Biochemist: A tryptophan sits on a loop of our target, a polymerase nucleotidyl transferase domain-containing protein from Thermococcus. How does our 68-residue minibinder meet it?

The target sequence is: MSPIERKELMEILREVRARLEAILGDNLVEVILFGSYARGDATEGSDVDVLLLLKRWPSEEELEAITRATDEYAIDRGIVISLIPYVEGPGMAEDPLIISVQREGIKV

The starting binder is: MSLREEKRLEQVKLLGKLKLKQMKKKGFSKETIERFKEAVEKAKEHPSDDEAFFDVARFYYREKVKMQ

Backbone model:
């Protein structure tokens, strides 16, 4: 199966962001697509890597809701969307992950 | 240990504890749970290793698709 098209992927991610906003409120700073789908070199087996930039580490309840936010897309379309939490803090600007996300990431 | 490594270690510990609880609730097999625990220990031993961290962070999502 060919990788999902960018346009359709962004529509899905906007739905996911809306669900996450309802759960996380002001804790959610940003939702950023990164990795192979952001670079444009994704293949059929590639994860959709999504950084969730947060102010504070999520509670157990919040993390469970984050984890489940993409289950229907995995079930219905076989799309692996990995929601990776990252809490703001000292040293963030020098983190190679954050530098990479800033360079090639796509805000949702 | 650097601030980046301390941050990563804290993230791995918290993510590991909470995801493990979720995987048990969702009925992941004992074999899969042991593989997750192993990934968590590797990431804790090597907090500057981005791939070890991503193995933990992506684990639930990759395994959930296989259960369908």
């Amino acid at each position: 199966m060919s990788p999902i098209e960018r346009k359709e992927l962004m529509e899905i991610l906007r739905e996911v962001r809306a669900r996450l906003e309802a759960i996380l409120g002001d804790n959610l700073v940003e939702v950023i697509l990164f990795g192979s789908y952001a670079r444009g070199d994704a293949t059929e087996g590639s994860d959709v890597d999504v950084l969730l930039l947060l102010k504070r580490w999520p509670s157990e309840e919040e993390l469970e809701a984050i984890t489940r936010a993409t289950d229907e897309y995995a079930i219905d379309r076989g799309i692996v969307i990995s929601l990776i939490p990252y809490v703001e803090g000292p040293g963030m600007a020098e983190d190679p992950l954050i530098i990479s996300v800033q360079r090639e990431g796509i805000k949702v | 240990m650097s601030l980046r490594e301390e941050k990563r270690l804290e993230q791995v510990k918290l993510l590991g504890k909470l995801k493990l609880k979720q995987m048990k609730k969702k009925g992941f097999s004992k074999e899969t749970i042991e593989r997750f625990k192993e990934a968590v220990e590797k990431a804790k031993e090597h907090p500057s290793d981005d791939e070890a961290f991503f193995d933990v962070a992506r684990f639930y999502y990759r395994e959930k698709v296989k259960m369908q």

Structural biologist: The binder's first helix lies against that tryptophan, W57, and reaches acidic residues on either side. Its third helix covers the target strand around I84. These structures and all the binding effects are computed, not measured, and may be mistaken.

Biochemist: Each trial alters the incumbent, the best binder so far. Is K21A likely to strengthen binding?

Structural biologist: No, it probably weakens it. K21, in the first helix, forms a salt bridge with the target's E60. Alanine has neither the reach nor the charge for that, and the variant gets no reliable pose.

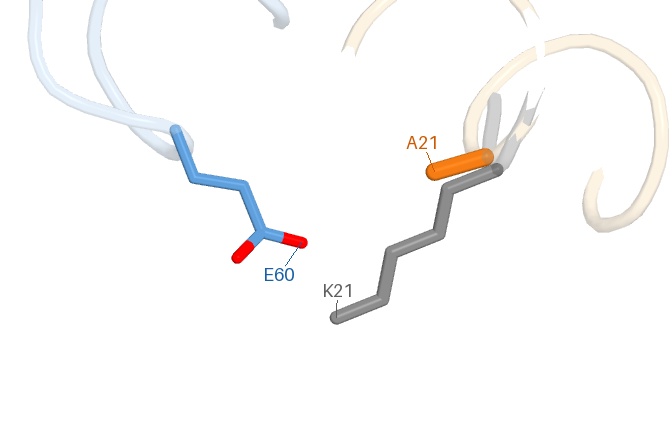
K21A overlaid on the earlier pose, with the old side chain gray, the new one orange and the target's E60 blue. Only one of the repeated predictions is pictured each time, with dashes for its possible hydrogen bonds; the text goes by what most predictions agree on, which may be fewer bonds.

Biochemist: Can you tell me whether L15F makes a weaker binder?

Structural biologist: Yes, weaker in the prediction. L15 rests against the target's W57. Phenylalanine is also hydrophobic, so its bulk may be the trouble, though its placement is uncertain.

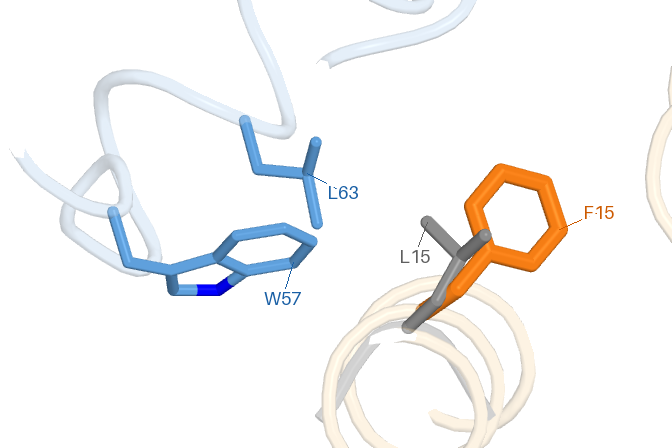
L15F overlaid on the earlier pose, near target W57 and L63.

Biochemist: Does K21M impair binding?

Structural biologist: Yes, it is predicted to. Methionine restores much of the length that alanine lacks, yet gives no dependable pose either. Both results suggest that the positive charge facing the target's E60 matters.

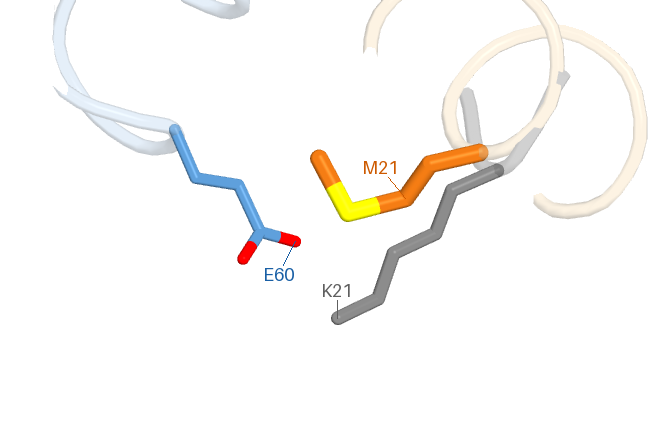
K21M overlaid on the earlier pose, near target E60.

Biochemist: Could R58D weaken the interaction?

Structural biologist: Yes, that is expected. R58, in the third helix, pairs with the target's D47 and D49. The new contacts are unresolved, but an aspartate would presumably repel both.

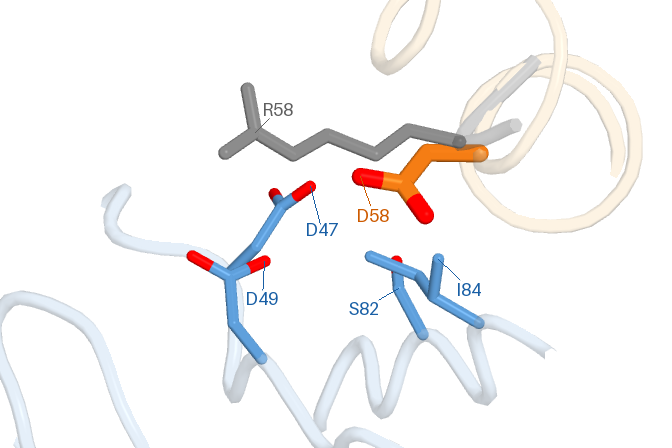
R58D overlaid on the earlier pose, near target D47 and D49.

Biochemist: Does R8N favour binding or disfavour it?

Structural biologist: Disfavours it, as modelled. R8, in the first helix, makes a salt bridge with the target's D95. Asparagine is short and neutral, so it probably cannot replace that link, and no convincing complex emerges.

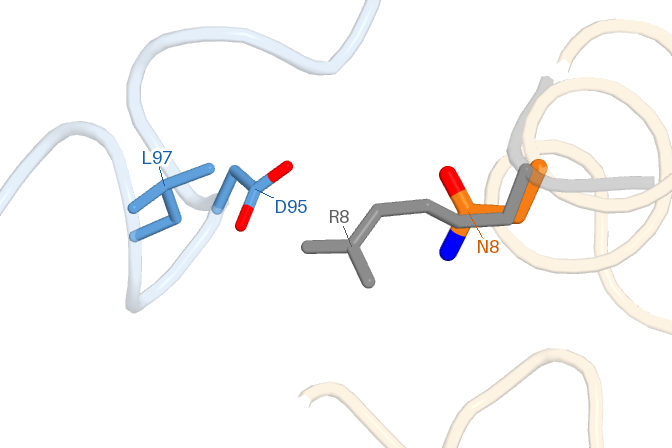
R8N overlaid on the earlier pose, near target D95 and L97.

Biochemist: Is R8K likely to strengthen binding?

Structural biologist: No, the prediction is weaker binding, with no settled pose. Lysine keeps the charge, so the target's D95 may need arginine's longer reach or its flat, hydrogen-bonding guanidinium group.

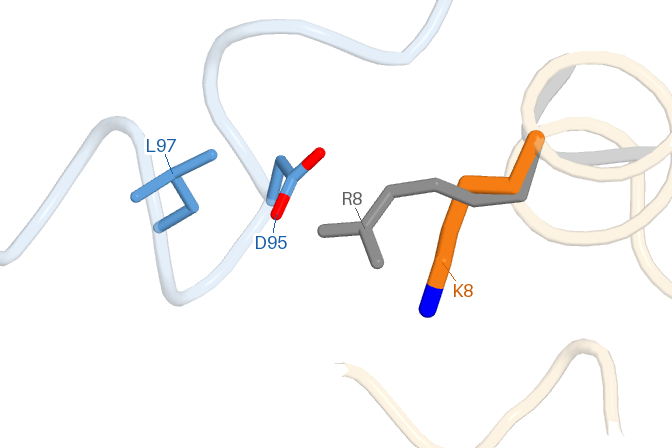
R8K overlaid on the earlier pose, near target D95 and L97.

Biochemist: I wonder whether L18K makes a weaker binder.

Structural biologist: Yes, it is computed to be weaker. L18, in the first helix, lies against the target's E60 and L63. Lysine might suit the glutamate, but its position is uncertain, and I suspect a charge is unwelcome beside L63.

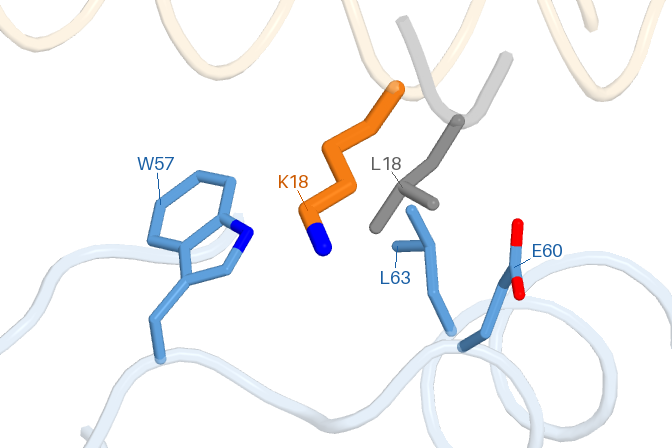
L18K with target W57, E60 and L63.

Biochemist: Does R8Y impair binding?

Structural biologist: Yes, predicted binding suffers, and the binder cannot be placed reliably. Tyrosine offers size but no positive charge for the target's D95. Together with asparagine and lysine, it points to a preference for arginine itself.

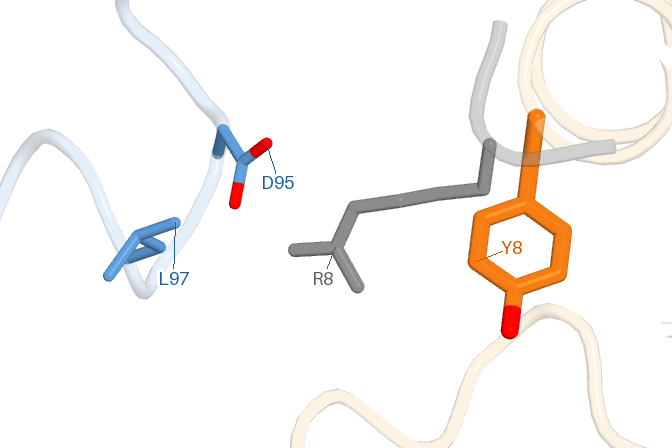
R8Y overlaid on the earlier pose, near target D95 and L97.

Biochemist: Could Y61L weaken the interaction?

Structural biologist: Yes, in the model it does. From the third helix, Y61 contacts the target's T67, I81, S82 and L83, and hydrogen-bonds to the L83 backbone. Leucine's fit is unclear, but without the ring and hydroxyl it probably loses both packing and that bond.

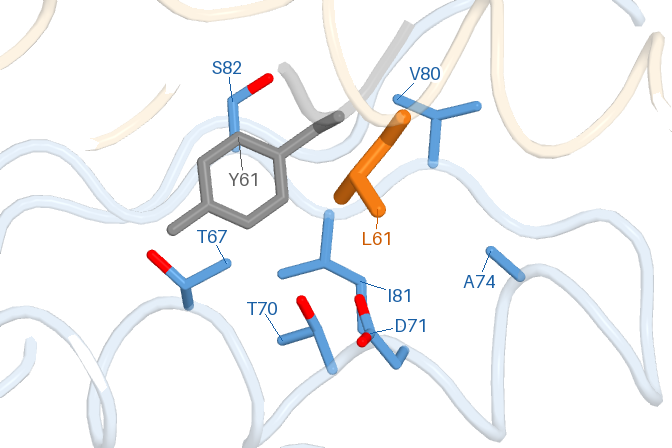
Y61L with target T67, I81, S82 and their neighbours.

Biochemist: Does F54P favour binding or disfavour it?

Structural biologist: It is predicted to disfavour it, leaving no trustworthy pose. F54 sits in a hydrophobic patch formed by the target's F34, I84 and L97. Proline removes the aromatic ring and may also distort the third helix.

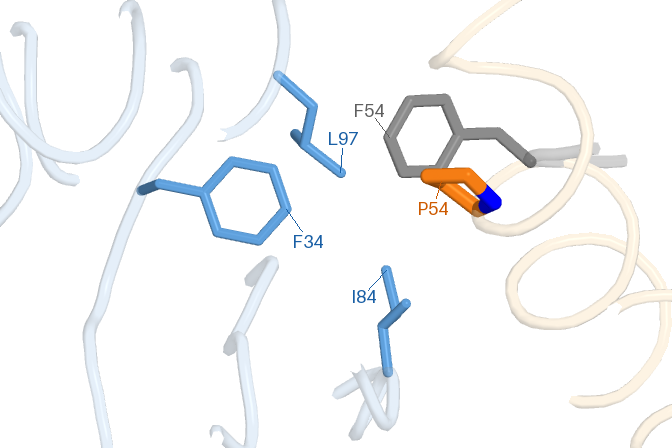
F54P overlaid on the earlier pose, near target F34, I84 and L97.

Biochemist: Is K25R likely to strengthen binding?

Structural biologist: No, it is expected to weaken it. K25, in the first helix, only grazes the target's E60 and E64, and arginine keeps the charge. With no clear pose for the variant, the contacts don't explain this.

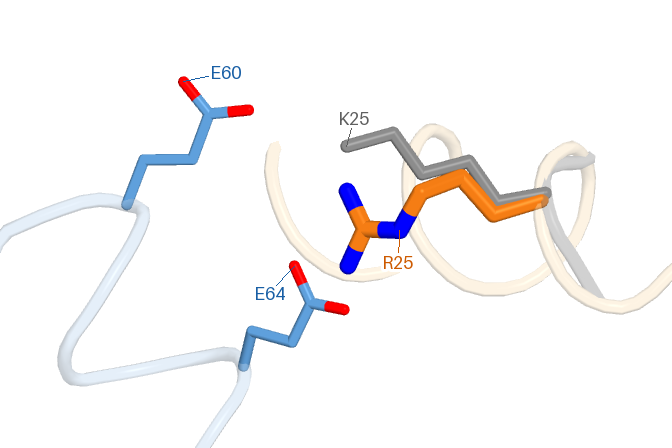
K25R overlaid on the earlier pose, near target E60 and E64.

Biochemist: Would you say Q11V makes a weaker binder?

Structural biologist: Yes, by the prediction. Q11, in the first helix, touches the target's W57 and hydrogen-bonds to its P85 backbone. Valine's side chain cannot make that bond, which may be why no firm pose appears.

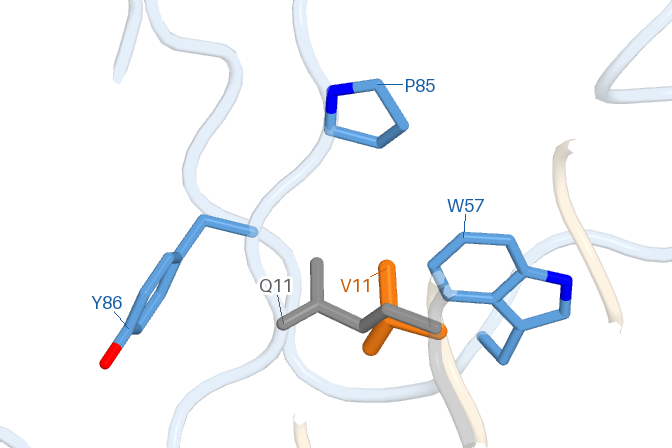
Q11V overlaid on the earlier pose, near target W57, P85 and Y86.

Biochemist: Does V65K impair binding?

Structural biologist: No, predicted binding stays about the same. In the third helix, valine touches the target's A74 and V80, while lysine keeps only V80. Elsewhere, the binder's K7 and Q22 gain hydrogen bonds to the target backbone at E88 and L63, respectively. However, the binder's R4 loses its salt bridge to target D95, and Q22 shifts its packing from target E64 to L63. These changes may cancel out, and the incumbent keeps valine.

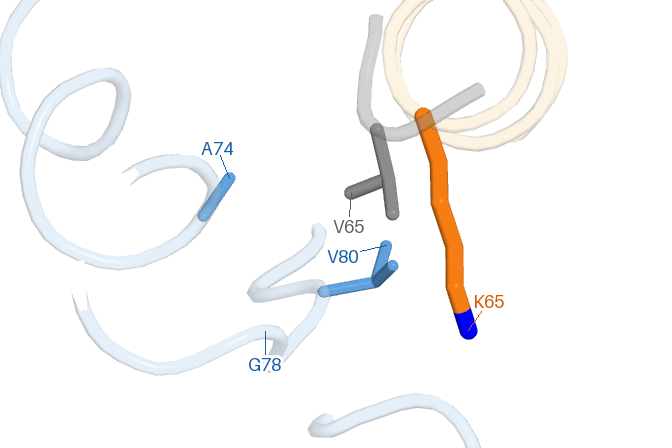
V65K with target A74, G78 and V80.

Biochemist: Could K19H weaken the interaction?

Structural biologist: Yes, that is the computed result. K19, in the first helix, hydrogen-bonds to the target's T67. Histidine is shorter and stiffer and may not reach, although its contacts remain undetermined.

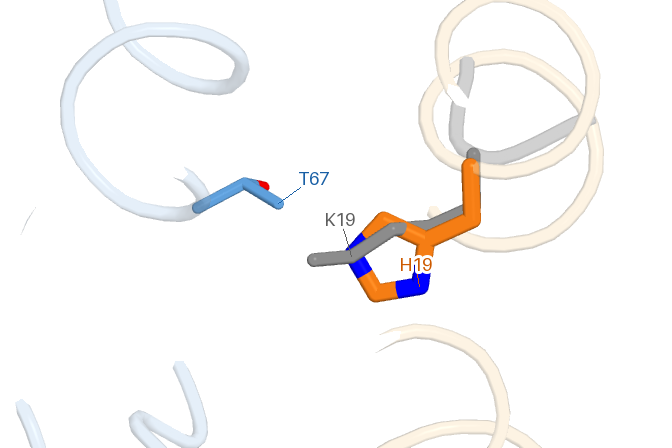
K19H overlaid on the earlier pose, near target T67.

Biochemist: Does L15K favour binding or disfavour it?

Structural biologist: Disfavours it in the model, which finds no secure pose. Lysine brings a charge to where leucine meets the target's W57. Since phenylalanine also fares worse, this spot seems to want a nonpolar side chain of moderate size.

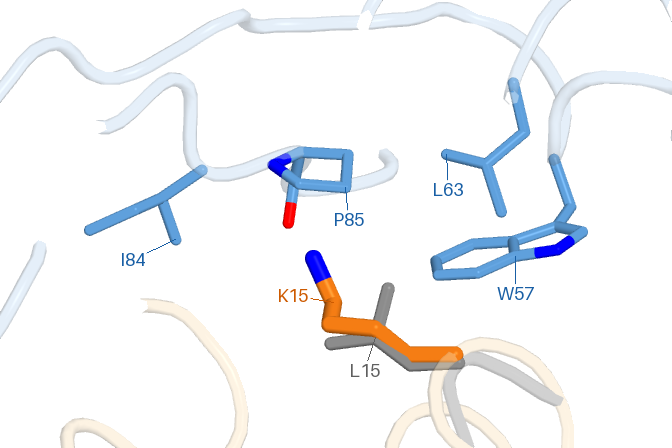
L15K overlaid on the earlier pose, near target W57, L63, I84 and P85.

Biochemist: Is L3I likely to strengthen binding?

Structural biologist: No, weaker binding is predicted. L3, early in the first helix, just brushes the target's P90, and the variant's pose is doubtful. So light a contact offers no real explanation. The starting design remains the incumbent.

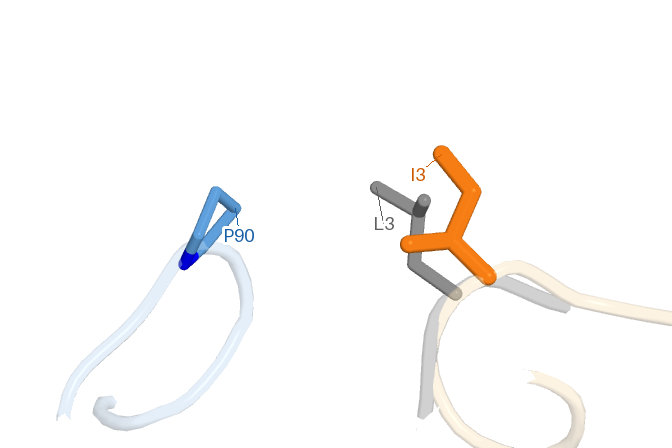
L3I overlaid on the earlier pose, near target P90.

Biochemist: Can you tell me whether R4F makes a weaker binder?

Structural biologist: Not weaker; it is predicted to be far stronger. R4, in the first helix, lies against the target's D95 and P96 and forms a salt bridge with D95. Phenylalanine gives up the bridge but touches both residues, plus G91 and E94. A flat ring may suit this loop better, especially with the binder's R8 still pairing with D95. This variant becomes the incumbent.

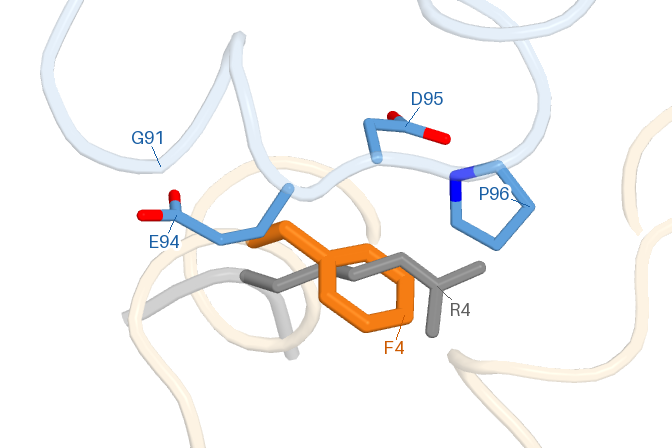
R4F with target G91, E94, D95 and P96.

Biochemist: Does L14E impair binding when added to that?

Structural biologist: No, it greatly improves predicted binding. Leucine and glutamate both rest against the target's W57, so the contact changes lie elsewhere in the first helix. The binder's Q11 gains a hydrogen bond to the target's V87 backbone, and its L3 and K7 replace F4 against target G91. Its L18 loses contact with target E60 and L63. The helix may settle differently, but the contacts don't fully explain so large a gain. The incumbent now carries R4F and L14E.

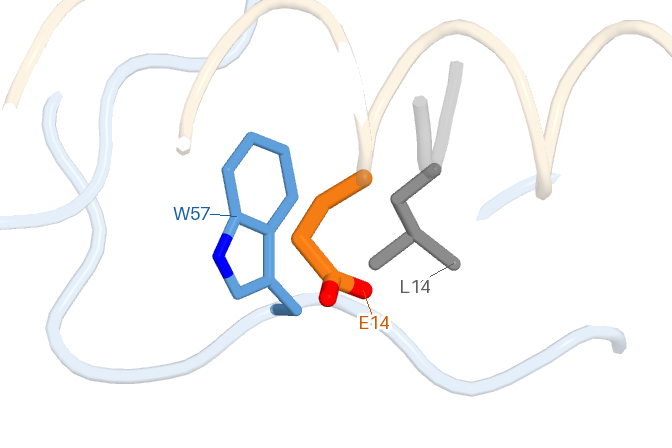
L14E with target W57.

Biochemist: Could Q22L weaken the interaction?

Structural biologist: Unlikely; it is expected to strengthen it. In the incumbent's first helix, Q22 touches the target's L63 and T67 and hydrogen-bonds to E64 and T67. Leucine drops those bonds and lies against E64 and T67. Meanwhile, binder E10 gains a hydrogen bond to target W57, binder L18 regains target L63, and binder K25 forms a salt bridge with target E64. Nonpolar packing and these adjustments plausibly outweigh the lost bonds, and the substitution is kept.

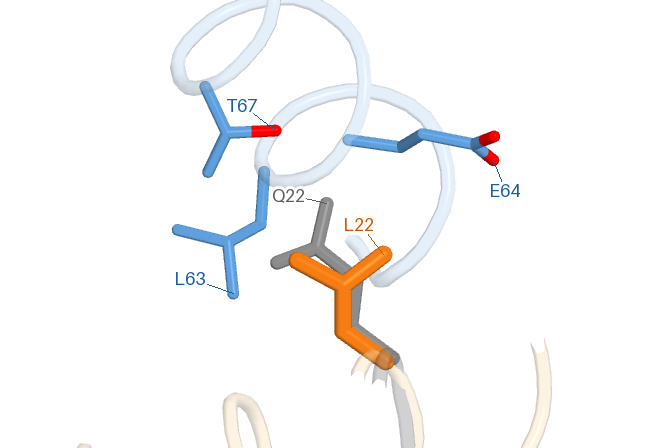
Q22L with target L63, E64 and T67.

Biochemist: Which design ranks best overall?

Structural biologist: The one carrying R4F, L14E and Q22L. It is predicted to bind far better than the start, and its interface is modelled with confidence.

Its sequence is: MSLFEEKRLEQVKELGKLKLKLMKKKGFSKETIERFKEAVEKAKEHPSDDEAFFDVARFYYREKVKMQ

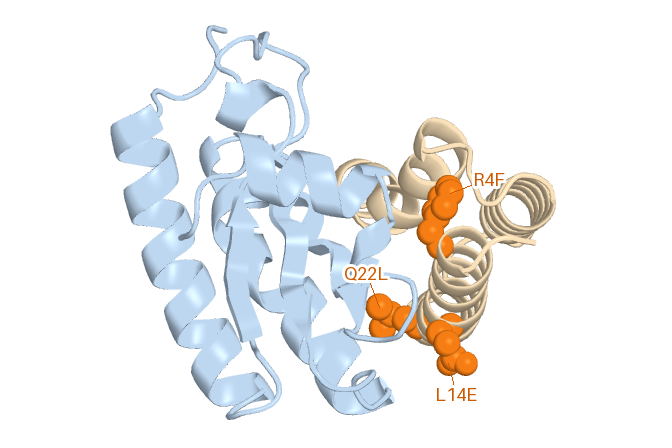
The whole final complex, with the target pale blue, the binder pale orange and the side chains from R4F, L14E and Q22L as orange spheres.

Biochemist: So what does this target want from a binder?

Structural biologist: Along the binder's first helix, the predictions favour an aromatic F4 on the target loop around P96, and a nonpolar L22 against the target's E64 and T67. Around the target's W57, they favour a hydrogen-bonding Q11, glutamate over leucine at 14, and leucines at 15 and 18. In the third helix, they favour the rings of F54 and Y61 over the target's strand.

They also favour positive side chains facing the target's acids: R8 for D95, K21 for E60 and R58 for D49. Lysine is tolerated at binder position 65, without benefit. The predictions argue against removing those charges, putting lysine at 15 or 18, enlarging L15, placing proline at 54, or swapping K19 for histidine. Even conservative substitutions deserve caution, since R8K, K25R and L3I all weaken predicted binding.